# Antibody Fv design against a Demequina DUF6457 domain-containing protein

Target sequence: MTEPATLDDWTAAVEAALGLAPGTVDTDAVLDLVREVAHGVMRPAGPIAAYLVGYAAGAARTDPHDGILAVEELVNGWESP

Starting Fv sequence: VH: QVQLVQSGAEVKKPGSSVKVSCKASGGRSKIKSVSWVRQAPGQGLEWMGWIKIRFDKTNYAQKFQGRVIITADESSNTAYMELNSLKSEDTAVYYCAKRDYRLIREGGRLKVEETYIWGQGTMVTVSS VL: DIVLTQTPLSLPVSLGDQASISCRSSQSLLNAFGVNYLHWYLQKPGQSPKLLIYKASNRASGVPDRFSGSGSGTDFTLKISRVEAEDLGVYFCSQDIHSFPITFGAGTKLELK

This is the structural model for those sequences.
């Protein structure tokens, strides 16, 4: 009997289908970002933030971690007036 | 809202090391990244490097590569900059700084303002 | 590293004068989305730098409207329409177009004649 597919299996399949190098996504960083945004802003904001981070990094050819840090800093100030 | 408070002035001999601390307070969560910038007396600003604390990533300006070590302690919300093999040319004020964001209302809509928060500076004097 | 060249290095003025400071970059500071990653700071004696203008033309909160920033790509200008005593000090441009290394201009000292 084969083991069930894992999140890593899914992620690798998506990377391959999109023509991305293996390990393109830092899964833990993205999941942590989504959790922080969902908690600090609202639940649907998490996936939207992750998409925007990926888009910005791809179009500007920058490290996605930079966008993650920027969004997390924005969450820290979100409840201001 | 976030403040960066640095350790006090130091006088050092050539060849020694200095470690400057930068403690963040007043924020909702732990700091995510910190840059270090220095300014020799009467001179301009030099970026030394930064740490992305969450990812334990550092990058250093080439001039300081091999002499500077930037670290952080998340539990105390404090970043550190250590400069080794000190020379008289290293006499400077050392600043920590971080990016921050503010929300402002403009015409009934929220807008994001980017800013940079700086510590008060730490004078390091290297003399024989 | 991207070099920022400020001119002039010293700018003597009388109060009420208009002042203009130039910052020229060795490489374009315009990113893929049309945003210029050029910032202006004022540093008064014994103080940390204080942000005046971010992303070429946006005034930081609390900065009077007599300050304005303009330019794009490689050429940028900071203008002060009527210099006041609290405006004296050293002005720096800085850039972070590639996130790092961050570089600064050499500074322009705005001082009384």
């Amino acid at each position: 009997m084969t083991e069930p597919a894992t999140l890593d299996d899914w992620t690798a399949a998506v990377e391959a289908a999109l023509g991305l190098a293996p390990g393109t996504v830092d899964t833990d960083a993205v999941l942590d970002l989504v959790r922080e945004v969902a908690h600090g802003v609202m639940r649907p904001a998490g996936p939207i933030a992750a998409y925007l981070v990926g888009y910005a990094a791809g179009a500007a050819r920058t490290d996605p971690h930079d966008g993650i840090l920027a969004v997390e800093e924005l969450v820290n100030g979100w409840e201001s007036p | 809202q976030v403040q960066l408070v640095q350790s006090g002035a130091e006088v050092k001999k050539p060849g020694s090391s200095v470690k400057v601390s930068c403690k963040a307070s007043g924020g909702r969560s732990k700091i995510k990244s910190v840059s270090w910038v220095r300014q020799a007396p009467g001179q301009g600003l030099e970026w030394m490097g930064w740490i992305k604390i969450r990812f334990d990533k550092t990058n250093y300006a080439q001039k300081f590569q091999g002499r500077v070590i930037i670290t952080a302690d998340e539990s105390s919300n404090t970043a550190y900059m250590e400069l080794n093999s000190l020379k008289s040319e290293d006499t400077a004020v050392y600043y920590c700084a971080k990016r921050d964001y503010r929300l402002i209302r403009e015409g009934g809509r929220l807008k994001v303002e980017e800013t940079y928060i700086w510590g008060q500076g730490t004078m390091v004097t290297v003399s024989s | 590293d991207i070099v920022l060249t400020q001119t002039p290095l010293s700018l003597p003025v009388s109060l009420g004068d208009q002042a203009s400071i130039s910052c020229r970059s060795s490489q374009s500071l315009l990113n893929a989305f049309g945003v210029n990653y050029l910032h202006w700071y004022l540093q008064k004696p014994g103080q940390s730098p204080k942000l005046l203008i971010y992303k070429a033309s946006n005034r930081a909160s609390g900065v009077p409207d007599r300050f304005s920033g303009s330019g794009s790509g490689t050429d940028f200008t900071l203008k002060i329409s009527r210099v006041e005593a609290e405006d004296l000090g050293v002005y720096f441009c800085s850039q972070d177009i590639h996130s790092f290394p961050i570089t600064f201009g050499a500074g322009t000292k705005l001082e009384l004649k």

The site was mostly helical, with acidic residues (D32, E36, D63, D66, E72, E73) among nonpolar ones (A29, A59, L69, A70, L74, W78). Below, binder residues carry a chain name and all others belong to the target; numbering is sequential along each chain. All structures and outcomes were computed, and none was tested experimentally. Each step was compared with the reference, the best design so far, from which it was made.

## The rim and the acidic patches

Step 1 changed heavy-chain R to Y at position 28 and L to S at 103, and light-chain F to M at 33. The arginine had touched V75 and N76, the leucine L74 and W78, and the phenylalanine target Y55, A56 and A59. Computed binding held level, so the reference stayed. The tyrosine found no lasting contact and the methionine kept only A59, perhaps offsetting the serine's new hydrogen bonds to the G77 and E79 backbone.

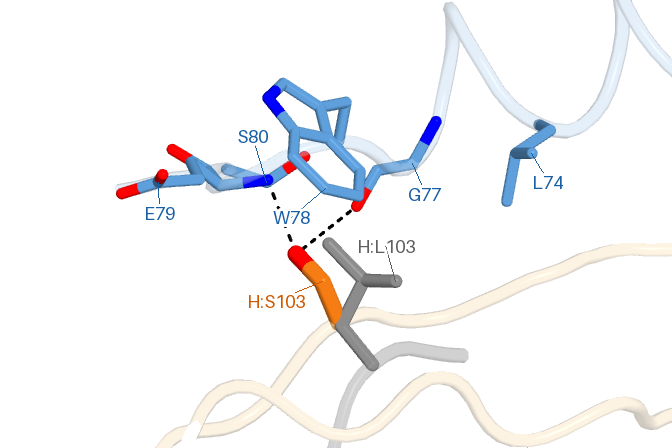
Heavy-chain L to S at 103 near L74, G77 and W78, with the old side chain gray, the new orange and target residues blue. Only one of the repeated predictions is pictured each time, with dashes for its possible hydrogen bonds; some don't hold up in repeat predictions, and the text doesn't count them.

Step 2 changed heavy-chain K to L at position 30, K to I at 57 and R to K at 105. Position 30 had grazed N76, 57 had bonded with D63 and H65, and 105 had rested on P81. The modelled interaction got far weaker. No reliable pose emerged, though losing the charge opposite D63 may have contributed.

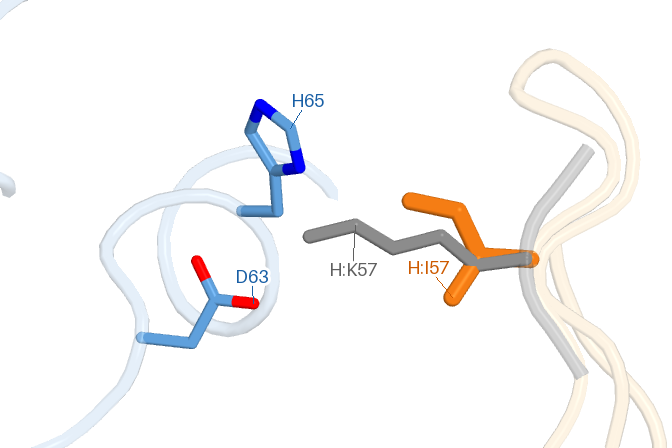
Heavy-chain K to I at 57, overlaid on the reference pose near D63 and H65.

In step 3, the heavy-chain edits were S to R at position 29, R to Y at 54 and K to P at 98. The serine had hydrogen-bonded to N76, the arginine had paired with D32 and E72, and the lysine with E73. Computed binding went down sharply, leaving the pose uncertain. Lost salt bridges or a backbone distorted by proline could explain this.

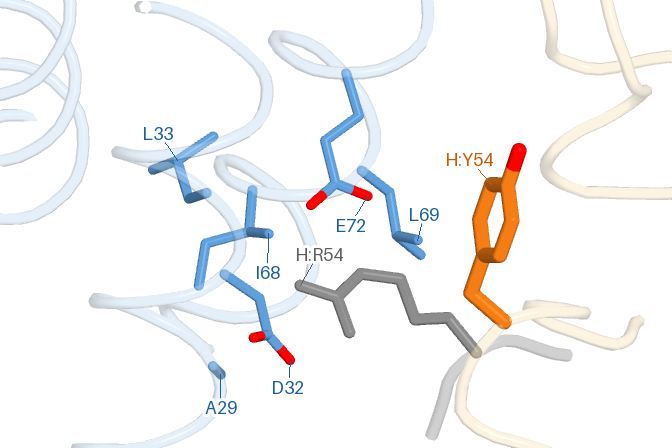
Heavy-chain R to Y at 54, overlaid on the reference pose near D32 and E72.

## The surfaces around L69, E72 and W78

Step 4 changed heavy-chain R to K at position 28, F to Y at 55 and L to I at 103. The arginine had touched V75 and N76, the phenylalanine A29, H65, I68 and L69, and the leucine L74 and W78. Computed binding went up, and this became the reference. The tyrosine lost I68, the isoleucine kept only W78, and the lysine had no steady partner. Heavy-chain D100 no longer lay close to E73, so reduced repulsion may have helped.

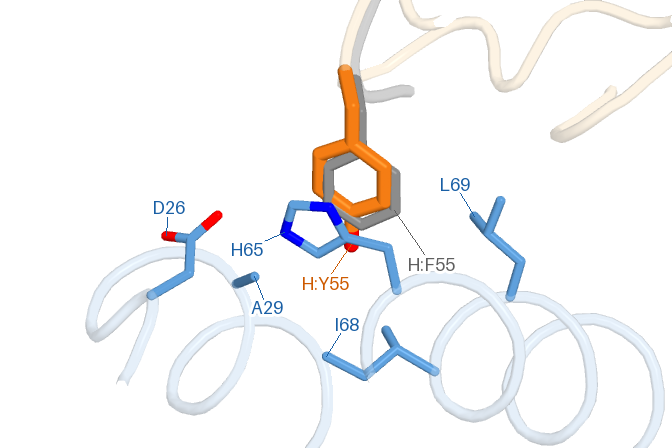
Heavy-chain F to Y at 55 beside A29, H65 and L69.

Step 5 combined heavy-chain K to T at position 32 and I to P at 103 with light-chain F to V at 33. The lysine had paired with E36 and E72, the isoleucine had met W78, and the phenylalanine target Y55 and A59. A much weaker modelled interaction followed, without a dependable pose. Lost charge, reduced packing and altered loop shape were all possible causes.

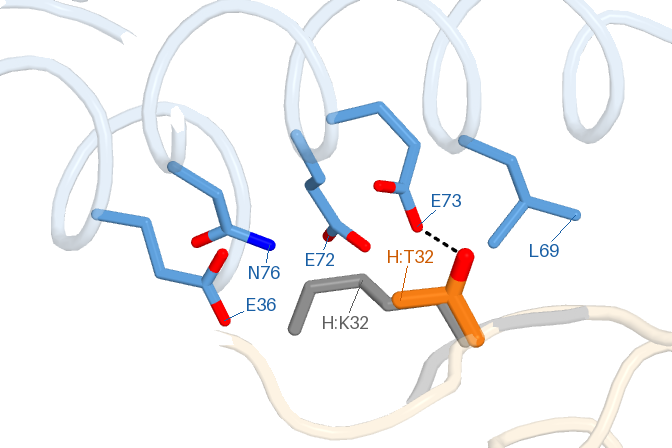
Heavy-chain K to T at 32 near E36, E72 and E73.

Step 6 changed heavy-chain Y to K at position 101, I to T at 103 and L to Y at 110. The tyrosine had covered A70, E73 and L74, while the others lay against W78. Computed binding went far down. The Fv could not be placed reliably; more polar side chains probably suited this largely nonpolar patch poorly.

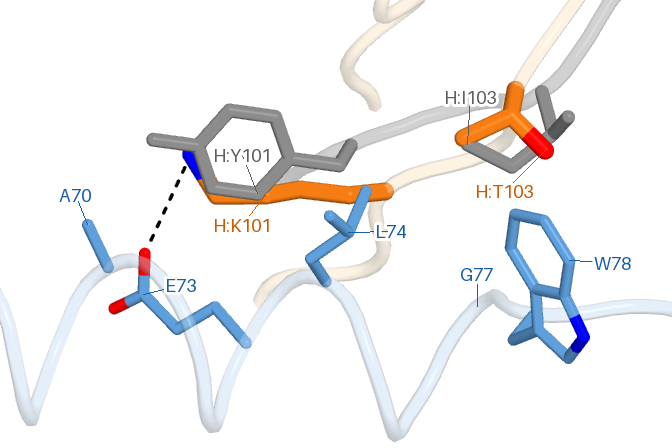
Heavy-chain Y to K at 101 and I to T at 103 near L74 and W78.

Step 7 changed heavy-chain R to K at position 54 and E to T at 114, and light-chain P to I at 101. Only the arginine had a steady contact, a salt bridge to D32. The modelled interaction got stronger, and these edits were carried forward. The lysine reached both D32 and E72, while heavy-chain S33 and R99 took over E73 from heavy-chain K98. Removing a negative charge may also have helped against this acidic target.

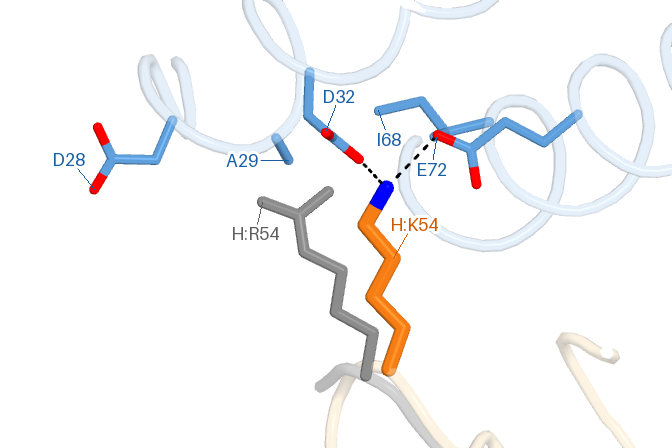
Heavy-chain R to K at 54 near D32 and E72.

In step 8, the heavy-chain edits were Y to R at position 55, I to M at 103 and R to H at 105. The tyrosine had covered A29, H65 and L69, the isoleucine had met W78, and the arginine had brushed W78 and S80. Computed binding went down. The new arginine paired with D26 but left A29 and L69, and heavy-chain K32 and K54 lost their salt bridges to E72. These losses likely outweighed the methionine's wider contact around W78.

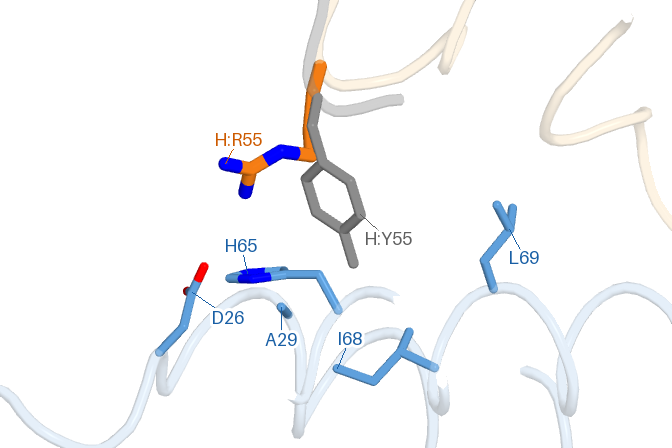
Heavy-chain Y to R at 55 near D26, H65 and L69.

## The helix face around E73

Step 9 changed heavy-chain S to N at position 33, Y to R at 101 and L to I at 110. The serine had hydrogen-bonded to E73, the tyrosine had covered A70, E73 and L74, and the leucine had met W78. The modelled interaction weakened. The asparagine kept the hydrogen bond and the arginine added a salt bridge to E73, but the isoleucine lost W78. Ring and leucine packing may have been worth more than the added charge.

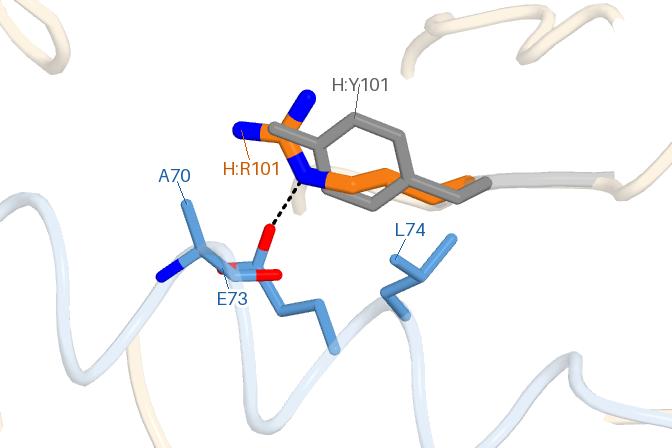
Heavy-chain Y to R at 101 beside A70, E73 and L74.

Step 10 changed heavy-chain R to P at position 99, D to A at 100 and Y to F at 101. The arginine had touched A70 and paired with E73, the aspartate had no steady partner, and the tyrosine had covered A70, E73 and L74. Computed binding went up, giving a new reference. The phenylalanine kept that packing, the proline only grazed E73, and heavy-chain K98 regained its salt bridge there. A stiffer loop without the aspartate plausibly fitted better.

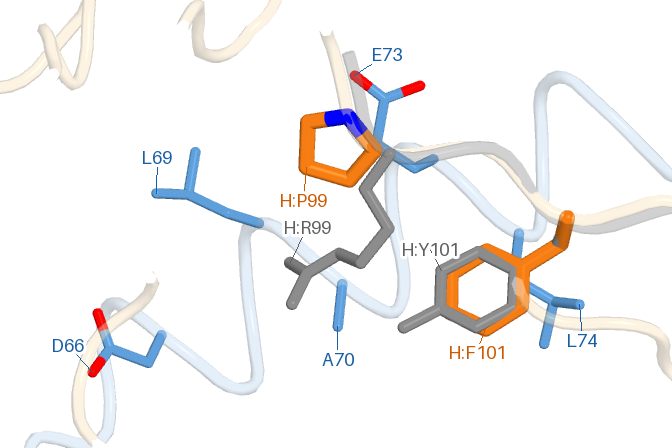
Heavy-chain Y to F at 101 and R to P at 99 near A70, E73 and L74.

Step 11 changed heavy-chain K to L at position 32, F to Y at 101 and R to D at 109. The lysine had paired with E36 and E72, the ring had covered A70, E73 and L74, and the arginine had no lasting contact. Computed binding barely moved, and the reference stood. The tyrosine packed as before, and the leucine still lay against E72 and E73, suggesting that packing could make up for the missing charge.

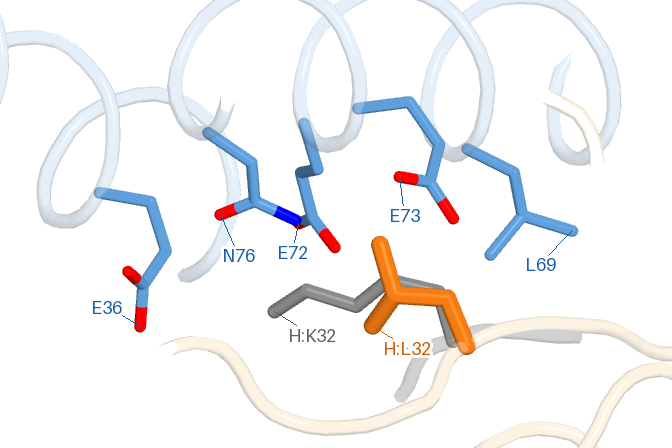
Heavy-chain K to L at 32 near E36, E72 and E73.

Step 12 repeated the heavy-chain edits at 32 and 101, adding light-chain F to Y at position 100, where the ring had touched D66 and L69. The modelled interaction stayed about as strong, and the edits were dropped. Light-chain Y100 kept only L69, apparently at little net cost.

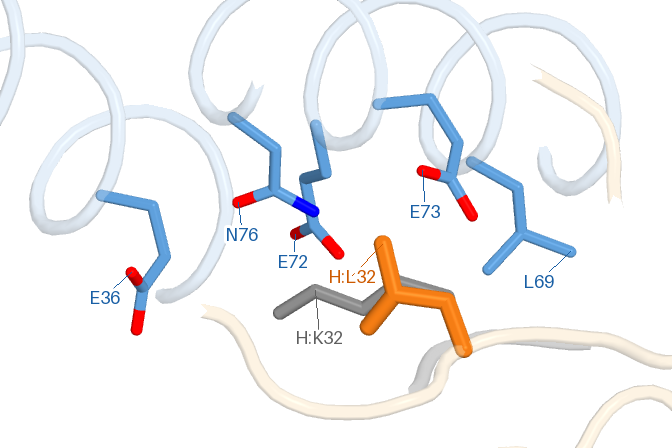
Heavy-chain K to L at 32 with E36, L69 and E72.

In step 13, the heavy-chain edits were S to A at position 29, K to R at 57 and F to W at 101. The serine had touched N76, the lysine D63, and the phenylalanine A70, E73 and L74. Computed binding went down. Those contacts survived and the arginine added a hydrogen bond to H65, but heavy-chain L110 left W78. The bulkier ring may have shifted the loop.

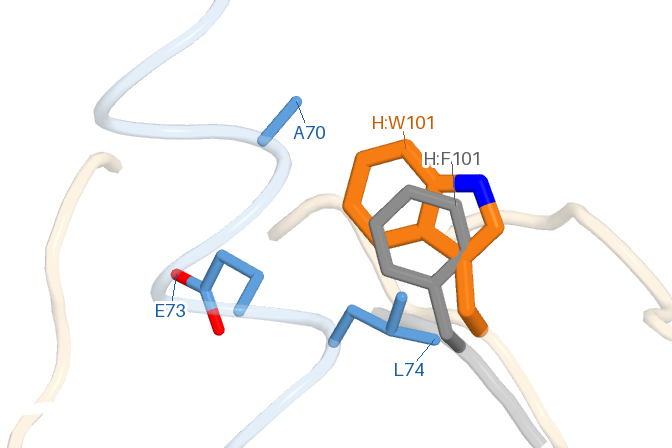
Heavy-chain F to W at 101 beside A70, E73 and L74.

Step 14 changed heavy-chain S to G at position 33, P to S at 99 and F to W at 101. The serine and proline had only brushed E73, beside the ring on A70, E73 and L74. The modelled interaction became much weaker. The tryptophan kept the packing and bonded to the A70 backbone, but heavy-chain S29 lost N76 and heavy-chain K32 its salt bridge to E72. Looser loops may have compounded the extra bulk.

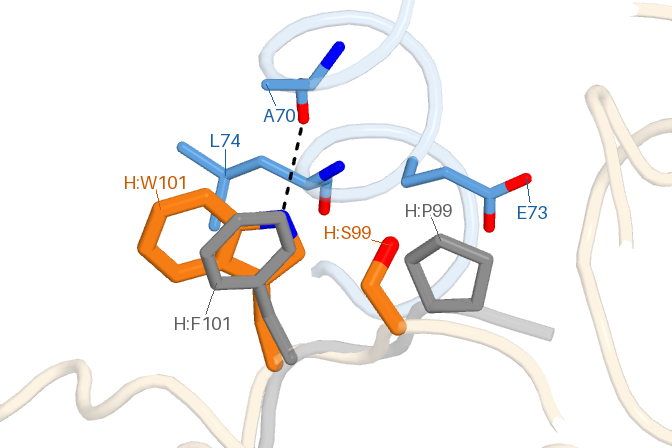
Heavy-chain F to W at 101 and P to S at 99 near A70, E73 and L74.

Step 15 changed heavy-chain S to V at position 29, K to R at 54 and F to Y at 101. The serine had touched N76, the lysine D32 and E72, and the ring A70, E73 and L74. Computed binding was essentially unchanged, and the reference remained. Only the salt bridge to E72 disappeared, suggesting that it alone did not explain step 7.

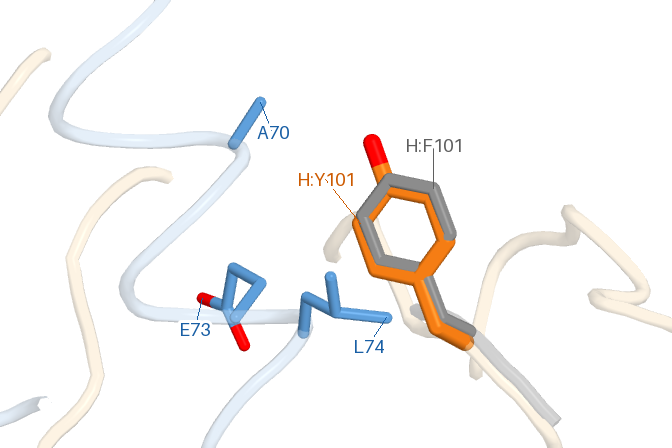
Heavy-chain F to Y at 101 beside A70, E73 and L74.

## The whole interface

The best design came from step 10 and carried the edits of steps 4, 7 and 10. Its computed binding was far above that of the start, with moderate confidence in the predicted interface.

Final sequence: VH: QVQLVQSGAEVKKPGSSVKVSCKASGGKSKIKSVSWVRQAPGQGLEWMGWIKIKYDKTNYAQKFQGRVIITADESSNTAYMELNSLKSEDTAVYYCAKPAFRIIREGGRLKVETTYIWGQGTMVTVSS VL: DIVLTQTPLSLPVSLGDQASISCRSSQSLLNAFGVNYLHWYLQKPGQSPKLLIYKASNRASGVPDRFSGSGSGTDFTLKISRVEAEDLGVYFCSQDIHSFIITFGAGTKLELK

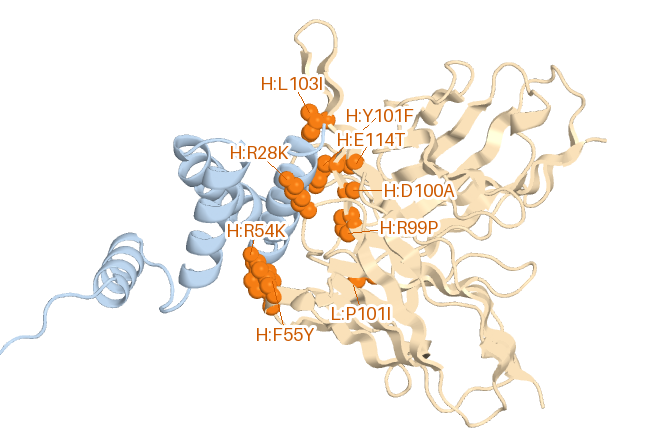
The final complex, with the target pale blue, the binder pale orange and side chains that differ from the start as orange spheres.

No edit was tested alone, so individual preferences remained inferences. The predictions favored positive side chains facing the acids: heavy-chain 52 at D66, 54 at D32, 57 at D63 and 98 at E73. Heavy-chain 54 accepted lysine or arginine, and heavy-chain 32 lysine or leucine. They favored aromatic rings at heavy-chain 55 and 101 (phenylalanine or tyrosine) and light-chain 33 and 100, with aliphatic side chains at heavy-chain 103 and 110 against W78.

They disfavored designs with a charged residue replacing either heavy-chain ring, tryptophan at heavy-chain 101, or proline at heavy-chain 98 or 103, although proline fitted at 99. New polar bonds did not raise computed binding when they came at the expense of packing on L69 or W78.